A binder for this site must cover a helical surface where greasy and charged side chains lie close together. Methionine, leucine and tyrosine offer nonpolar surface to bury, but aspartate, glutamate, arginine and lysine surround them, and burying a charge without a partner costs energy. The target is the flagellar protein FliT from Planctomycetota, and the binder is a nanobody.

Target sequence: MQNNTTEVLTDEDARQMTAYLEDLMSRQIQKLQQYDLDAAMRIAEESQSLSEKITQASILSRPGFEEQRDRIQGLYKELCLTIASQRHEVSDKLGQIRTGLRTLGTYAGK

Starting nanobody: EVQLVESGGGLVQAGGSLRLSCVASGITSKPKNAAWYRQPPGNERDWVATIFDVVTIVADSVKGRFTVSRDNAKNTLYLQMNSLEPEDTATYYCWDYNKRIWGQGTLVTVSS

A model of the two together, with the target as the first chain:
Amino acid sequence: MQNNTTEVLTDEDARQMTAYLEDLMSRQIQKLQQYDLDAAMRIAEESQSLSEKITQASILSRPGFEEQRDRIQGLYKELCLTIASQRHEVSDKLGQIRTGLRTLGTYAGK
Amino acid sequence: EVQLVESGGGLVQAGGSLRLSCVASGITSKPKNAAWYRQPPGNERDWVATIFDVVTIVADSVKGRFTVSRDNAKNTLYLQMNSLEPEDTATYYCWDYNKRIWGQGTLVTVSS
């Protein structure tokens, strides 16, 4: 069953919804780049809820919304790349800590 | 000059209800696309609910208990809060997405 309340949503209001999602996704990326995972997750609840409504109403499939769809897809890709970059950087730093203390492990074995 | 003014906060016992109002004053008076956020004591602002015309979304923690609505004739945004819990204690803020302004907040205290 589709959400019938969205069938009265004008293109102007639909563009406001997509712009709001873009703003939320940009702020999520910014908070992730700052390693503020708690803030990023708080924003994620709102962006996920909004994304679900946009999808249910087929807003990004409307004629004239191709540019908005492309921008949101680009933001999603940037979000994914940001997450991957942060995981790699953290893994490298954790490896450096382990390597720097490796001698302590050999003392325990010898 | 545009200001958002929240009202309707207060002290209420758990299980009670409150209705918050947000009114825009000044030259442009209509909070068309807006949201409610709340800031519990000592914490960051959390999203509560958003309205775009007739489309509403609410946070999972308040789903089924809180309802956002708008009265265009009065240029007023409402947050109806039912089945209040002590965890709902916070200062509630209205945010106008188009004007990018916050209200001053209204305190809701839910006692156990």

Residues are numbered sequentially along each chain, not by an antibody convention. All structures and binding effects described here are computed, and none has been measured.

In the starting model, the nanobody's CDR2 loop lies against the target's Met17, Tyr20 and Leu50, while CDR3 reaches Tyr20 and Asp23. CDR1 meets target Glu12 and Asp13, and the framework faces Arg42, Glu45 and Glu46. Each round mutates the parent, the best design so far, and is compared with it. Mutations are always in the binder.

Round 1 puts serine in place of both Phe52 in CDR2 and Tyr97 in CDR3. Predicted affinity decreases sharply. In the parent, Phe52 rests on the target's Gln16, Met17, Tyr20 and Leu50, while Tyr97 lies against Tyr20 and hydrogen-bonds to the backbone of Ala19 and Tyr20. The variant cannot be placed reliably on the target. Losing both rings probably leaves too little nonpolar cover, though their shares cannot be separated.

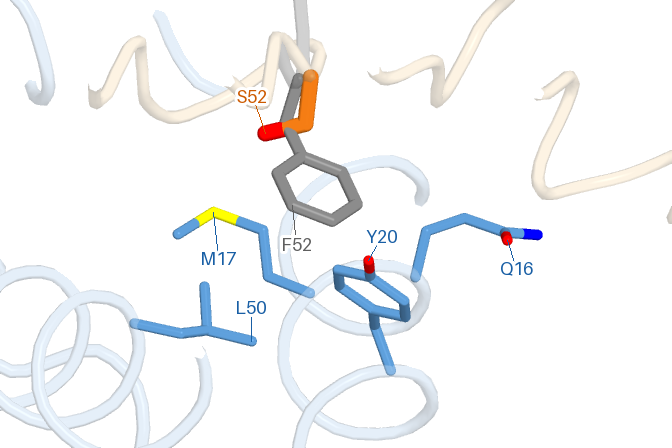
Serine (orange) in place of Phe52 (gray), overlaid on the parent's pose, with target Gln16, Met17, Tyr20 and Leu50 in blue. The close-ups each come from a single predicted structure, whose polar contacts are dashed; the discussion ignores those that don't recur across predictions.

Round 2 tries valine in place of Phe52, leucine in place of Ile57 and tryptophan in place of Tyr97. Together they increase predicted affinity. Val52 retains contact with target Met17 and Tyr20, and Leu57 touches Ser49, Leu50 and Lys53 as isoleucine did. Trp97 spreads across Ala19, Tyr20 and Asp23, and hydrogen-bonds to Asp23. A broad indole with its own donor plausibly suits this boundary between nonpolar and acidic surface, but the credit belongs to the set. All three mutations enter the parent.

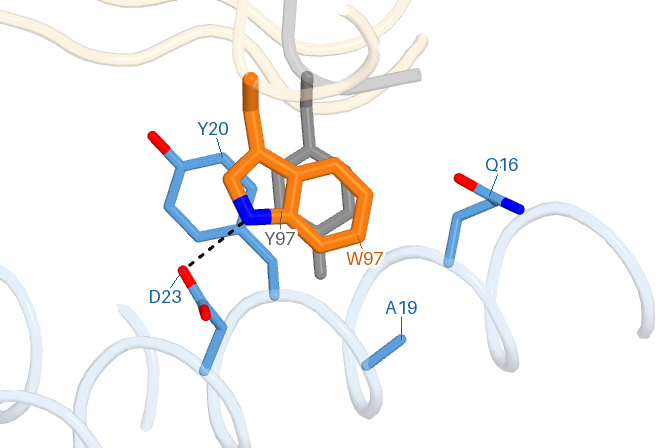
Tryptophan in place of Tyr97, with target Gln16, Ala19, Tyr20 and Asp23.

Round 3 has tyrosine in place of Trp97 and asparagine in place of Arg100. The result is a large decrease in predicted affinity, with no dependable bound arrangement. Both parent residues engage the target's Asp23, Trp97 by a hydrogen bond and Arg100 by a salt bridge. Tyrosine was compatible with the starting complex, so the failure may reflect the loss of Arg100 or of both partners together.

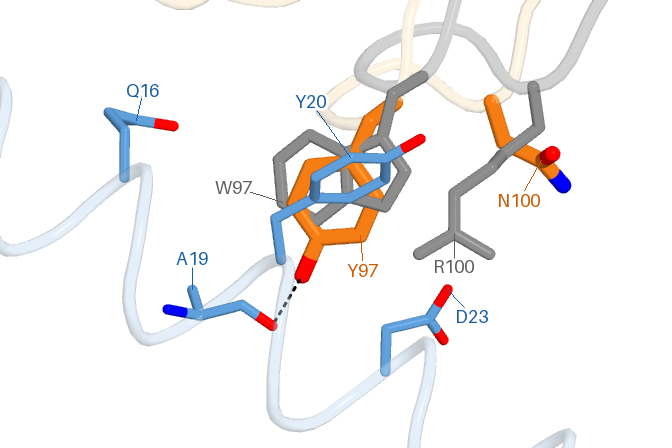
Tyrosine in place of Trp97 and asparagine in place of Arg100, with target Gln16, Ala19, Tyr20 and Asp23.

In round 4, histidine in place of Asn98 in CDR3 decreases predicted affinity. Asn98 only grazes target Gln16, and histidine finds no lasting partner. However, binder Trp97 loses its hydrogen bond to Asp23, and binder Asn33 comes away from Tyr20. The bulkier residue seems to act indirectly, by disturbing nearby side chains.

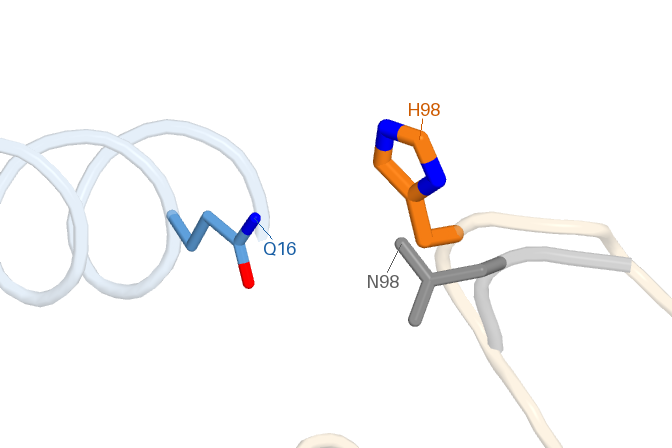
Histidine in place of Asn98, with target Gln16.

Round 5 introduces leucine in place of Ala35 and phenylalanine in place of Thr50. Predicted affinity drops steeply, and the model settles on no clear complex. Ala35 sits at the edge of contact with the target's Tyr20 and Glu46, while Thr50 presses on Tyr20 and hydrogen-bonds to Glu46. Both replacements are larger, so crowding is a likely cause.

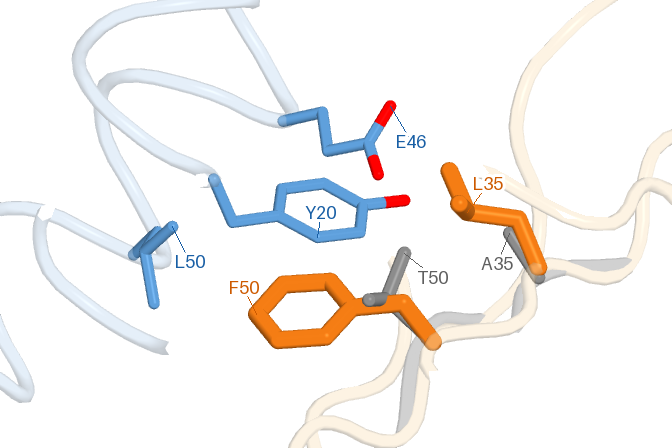
Leucine in place of Ala35 and phenylalanine in place of Thr50, overlaid on the parent's pose, with target Tyr20, Glu46 and Leu50.

With leucine in place of Val55 and isoleucine in place of Leu57, round 6 brings a decrease in predicted affinity. Ile57 keeps the same target partners, whereas Leu55 holds on to Met17 but trades Lys53 for Thr5. Elsewhere, binder Asn33 and Val52 leave Tyr20, and Thr50 loses its bond to Glu46. Even conservative changes of shape can apparently shift how CDR2 sits.

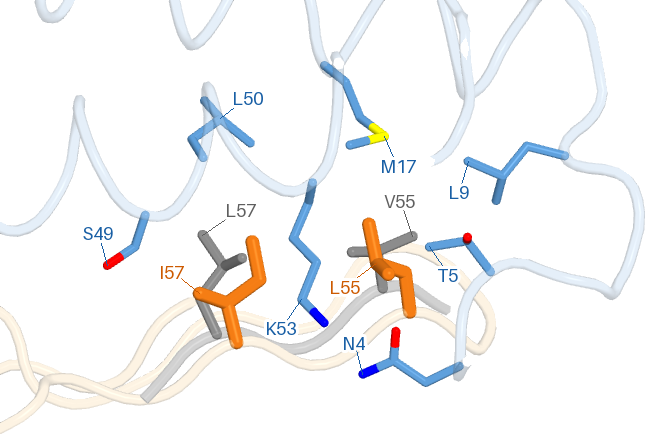
Leucine in place of Val55 and isoleucine in place of Leu57, with target residues including Thr5, Met17, Leu50 and Lys53.

Round 7 tests valine in place of Asn33 in CDR1, and predicted affinity increases. Asparagine hydrogen-bonds to target Gln16 and lies against Tyr20, and valine keeps only the Tyr20 contact. Binder Val52 slips off Tyr20, while Val55 gains Leu9 and Lys32 gains Gln16. A nonpolar side chain probably suits the tyrosine ring better than an amide that must shed water to get there. Val33 is carried forward.

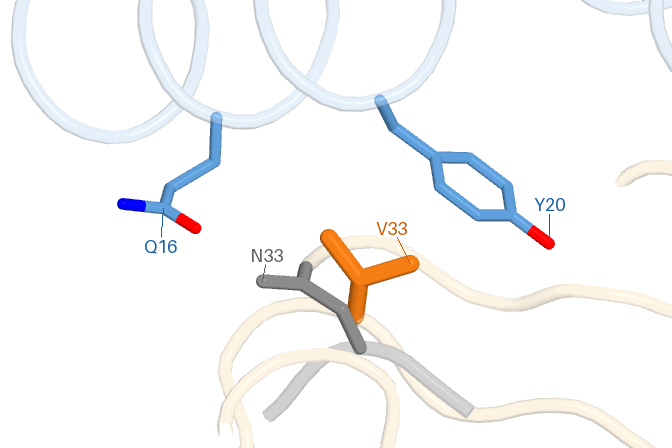
Valine in place of Asn33, with target Gln16 and Tyr20.

Round 8 combines asparagine in place of Lys32, lysine in place of Val54 and tyrosine in place of Val58. Predicted affinity is about unchanged, so the parent stays. Position 32 gives up its salt bridges to the target's Glu12 and Asp13 and its contact with Gln16, although binder Pro31 now meets Glu12. Lys54 merely brushes Glu7, which valine lay against, and Tyr58 scarcely reaches Ser49. The salt bridges may be worth little, as exposed ion pairs often are, or the changes may offset one another.

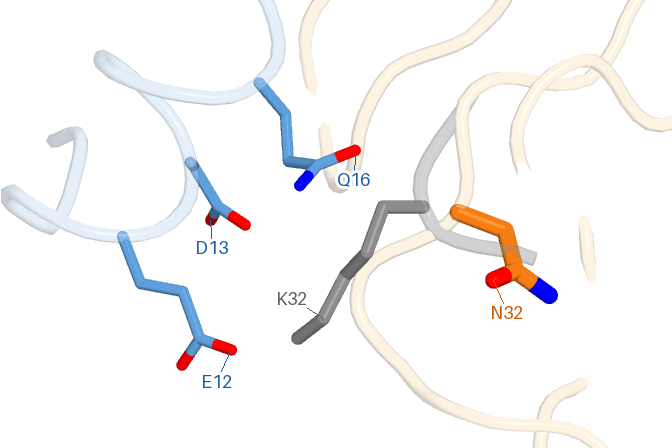
Asparagine in place of Lys32, with target Glu12, Asp13 and Gln16.

Arginine in place of Thr50, the mutation of round 9, greatly decreases predicted affinity. Threonine hydrogen-bonds to target Glu46, and arginine might seem a natural partner for that acid, yet no credible complex emerges. Taken with the phenylalanine of round 5, this suggests that the position has no room for a large side chain, whatever its charge.

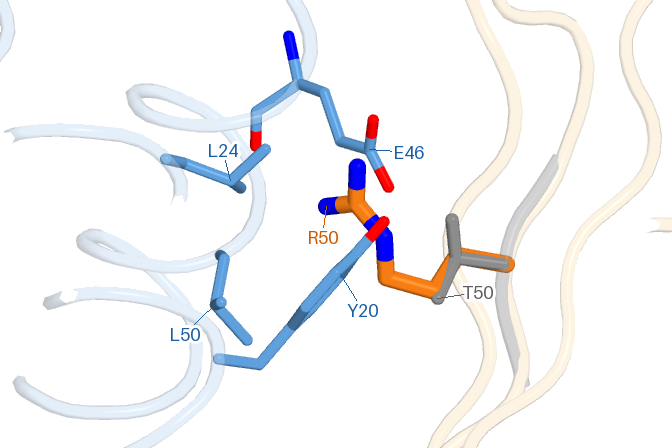
Arginine in place of Thr50, overlaid on the parent's pose, with target Tyr20, Leu24, Glu46 and Leu50.

Round 10 puts aspartate in place of Val54, leaving predicted affinity essentially level. The contact with target Glu7 disappears. Binder Trp47 and Thr50 lose their hydrogen bonds to Glu46, and Thr50 bonds to Tyr20 instead. Position 54 appears peripheral, and the bonds to Glu46 appear replaceable. The parent is retained.

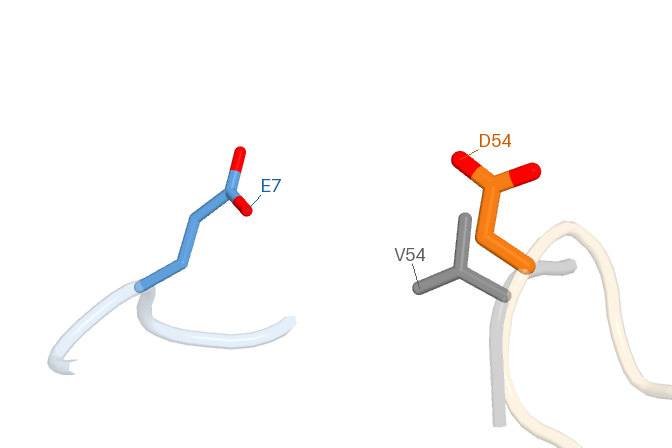
Aspartate in place of Val54, with target Glu7.

For round 11, the mutations are aspartate in place of Trp97 and proline in place of Asn98. Predicted affinity falls heavily, and the binding pose becomes uncertain. In this parent, Trp97 covers the target's Ala19, Tyr20 and Asp23, and Asn98 hydrogen-bonds to Gln16. Aspartate would remove that cover and bring negative charge toward Asp23, while proline would constrain the loop. Either could be responsible.

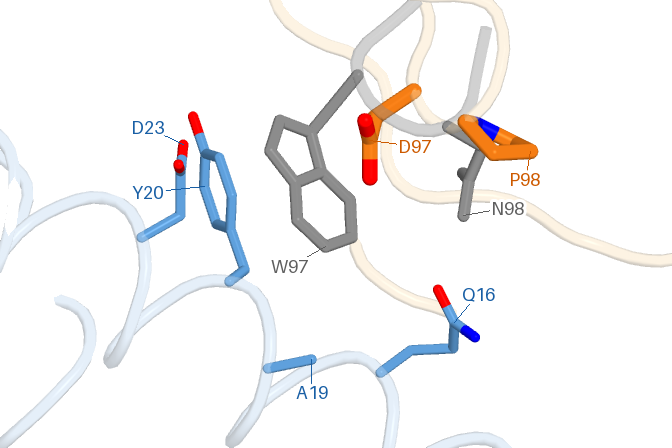
Aspartate in place of Trp97 and proline in place of Asn98, overlaid on the parent's pose, with target Gln16, Ala19, Tyr20 and Asp23.

Round 12 pairs asparagine in place of Lys32 with alanine in place of Asp53. An increase in predicted affinity follows, and both mutations are kept. Asn32 touches target Gln16 but forgoes the salt bridges, and binder Trp47 loses contact with Ser49. Ala53 still lies against target Asp13, now without pressing one carboxylate toward another. Since Asn32 brought no net gain in round 8, relief of this repulsion is the likelier explanation, although alanine is never tested alone.

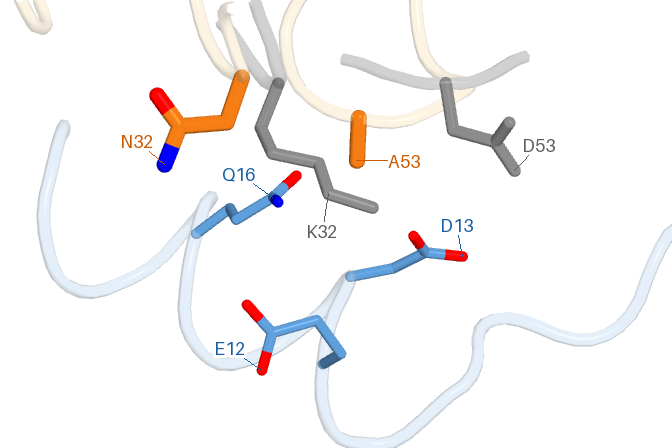
Asparagine in place of Lys32 and alanine in place of Asp53, with target Glu12, Asp13 and Gln16.

In round 13, asparagine in place of Lys99 makes no real difference to predicted affinity. Neither side chain stays in contact with the target, so this CDR3 position probably contributes little. The parent keeps its lysine.

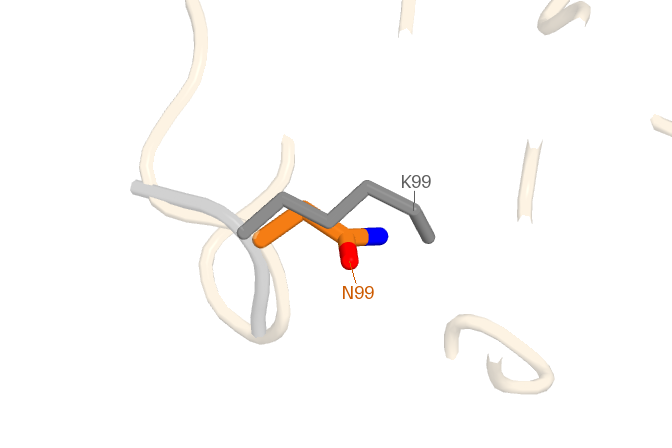
Asparagine in place of Lys99, with no target residue near enough to be drawn.

Round 14 tries glutamate in place of Asn32. Predicted affinity holds steady, and the mutation is not adopted. Glutamate keeps the contact with target Gln16 while bringing a like charge near Asp13. Water may screen the charges here, a reminder that the cost of neighbouring acids depends on their surroundings.

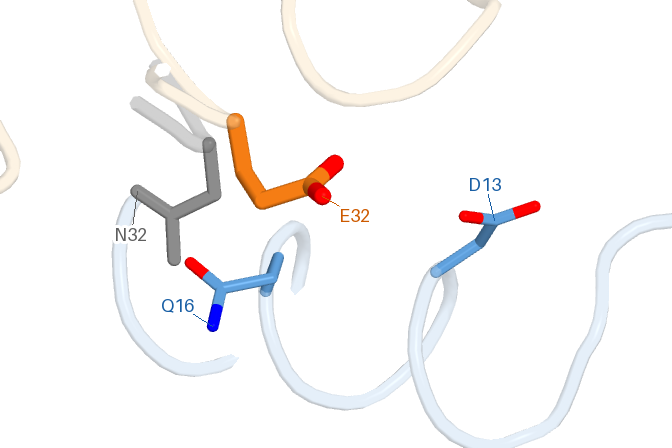
Glutamate in place of Asn32, with target Asp13 and Gln16.

With tyrosine in place of Asn32 and glycine in place of Ala59, round 15 leaves predicted affinity much as it was. Tyr32 loses hold of target Gln16, and Gly59 only skims Glu45, as alanine did. Binder Asp46 gains a salt bridge to Arg42 and Val52 regains Tyr20, but these bring no net benefit, and the parent stands.

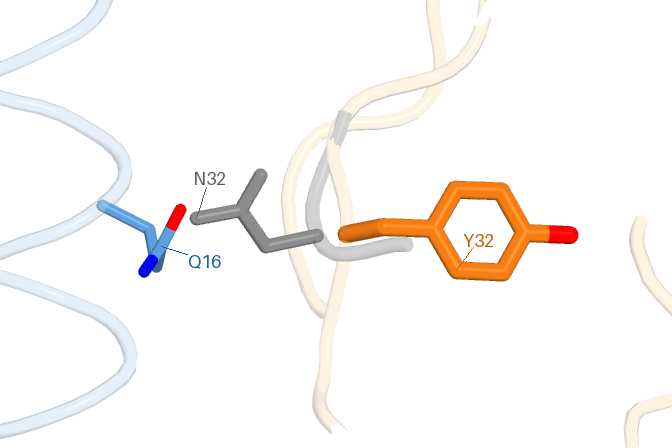
Tyrosine in place of Asn32, with target Gln16.

Round 16 introduces lysine in place of Asn32 and methionine in place of Trp97. Predicted affinity decreases. Lys32 touches target Gln16 without recovering its salt bridges. Met97 reaches Tyr20 and Asp23 but loses Ala19 and the hydrogen bond, and binder Arg100 now lies near the like-charged target Arg27. Given the tolerance of position 32, losing the indole is the more probable cause.

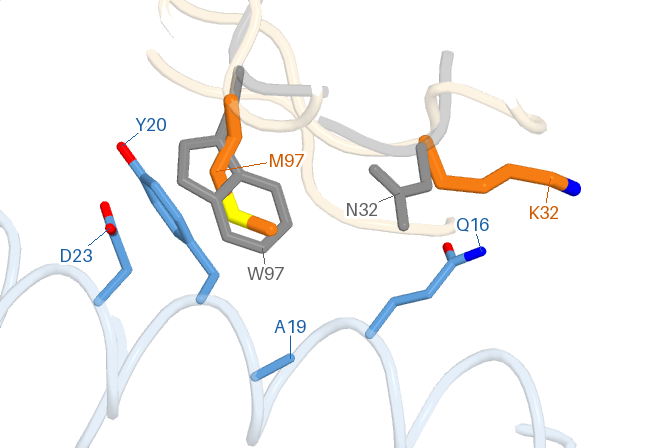
Lysine in place of Asn32 and methionine in place of Trp97, with target Gln16, Ala19, Tyr20 and Asp23.

The best design overall is that of round 12, which differs from the start by Asn32, Val33, Val52, Ala53, Leu57 and Trp97. Its predicted affinity is far higher than the starting nanobody's, and its interface is modelled with confidence.

Final nanobody: EVQLVESGGGLVQAGGSLRLSCVASGITSKPNVAAWYRQPPGNERDWVATIVAVVTLVADSVKGRFTVSRDNAKNTLYLQMNSLEPEDTATYYCWDWNKRIWGQGTLVTVSS

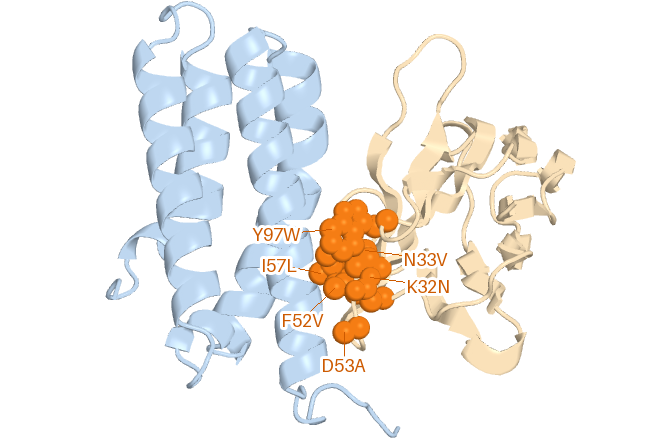
The final complex, with the target in pale blue, the binder in pale orange and the side chains that differ from the start as orange spheres.

For this target, the predictions favor close, largely nonpolar cover of Tyr20 and its neighbours. Binder position 97 does best with tryptophan, which spans Ala19, Tyr20 and Asp23 and donates a hydrogen bond. Position 33 prefers valine to asparagine, and position 50 appears to need a small residue such as threonine. Valines at 52 and 55 cover Met17, and leucine at 57 covers Leu50 and Lys53. A small neutral residue at 53 seems to suit target Asp13. Framework Glu44, Trp47 and Asp60 meet the target's Arg42, Glu45 and Glu46, though no round mutates them.

The predictions argue against bulk at position 50 and histidine at 98, and more tentatively against enlarging 35 or 55, keeping an acid at 53, or stripping away the partners of target Asp23. Positions 32, 54 and 99 tolerate changes of charge, so the computed advantage lies mainly in a snug fit around Tyr20 and in sparing Asp13 a closely packed acid.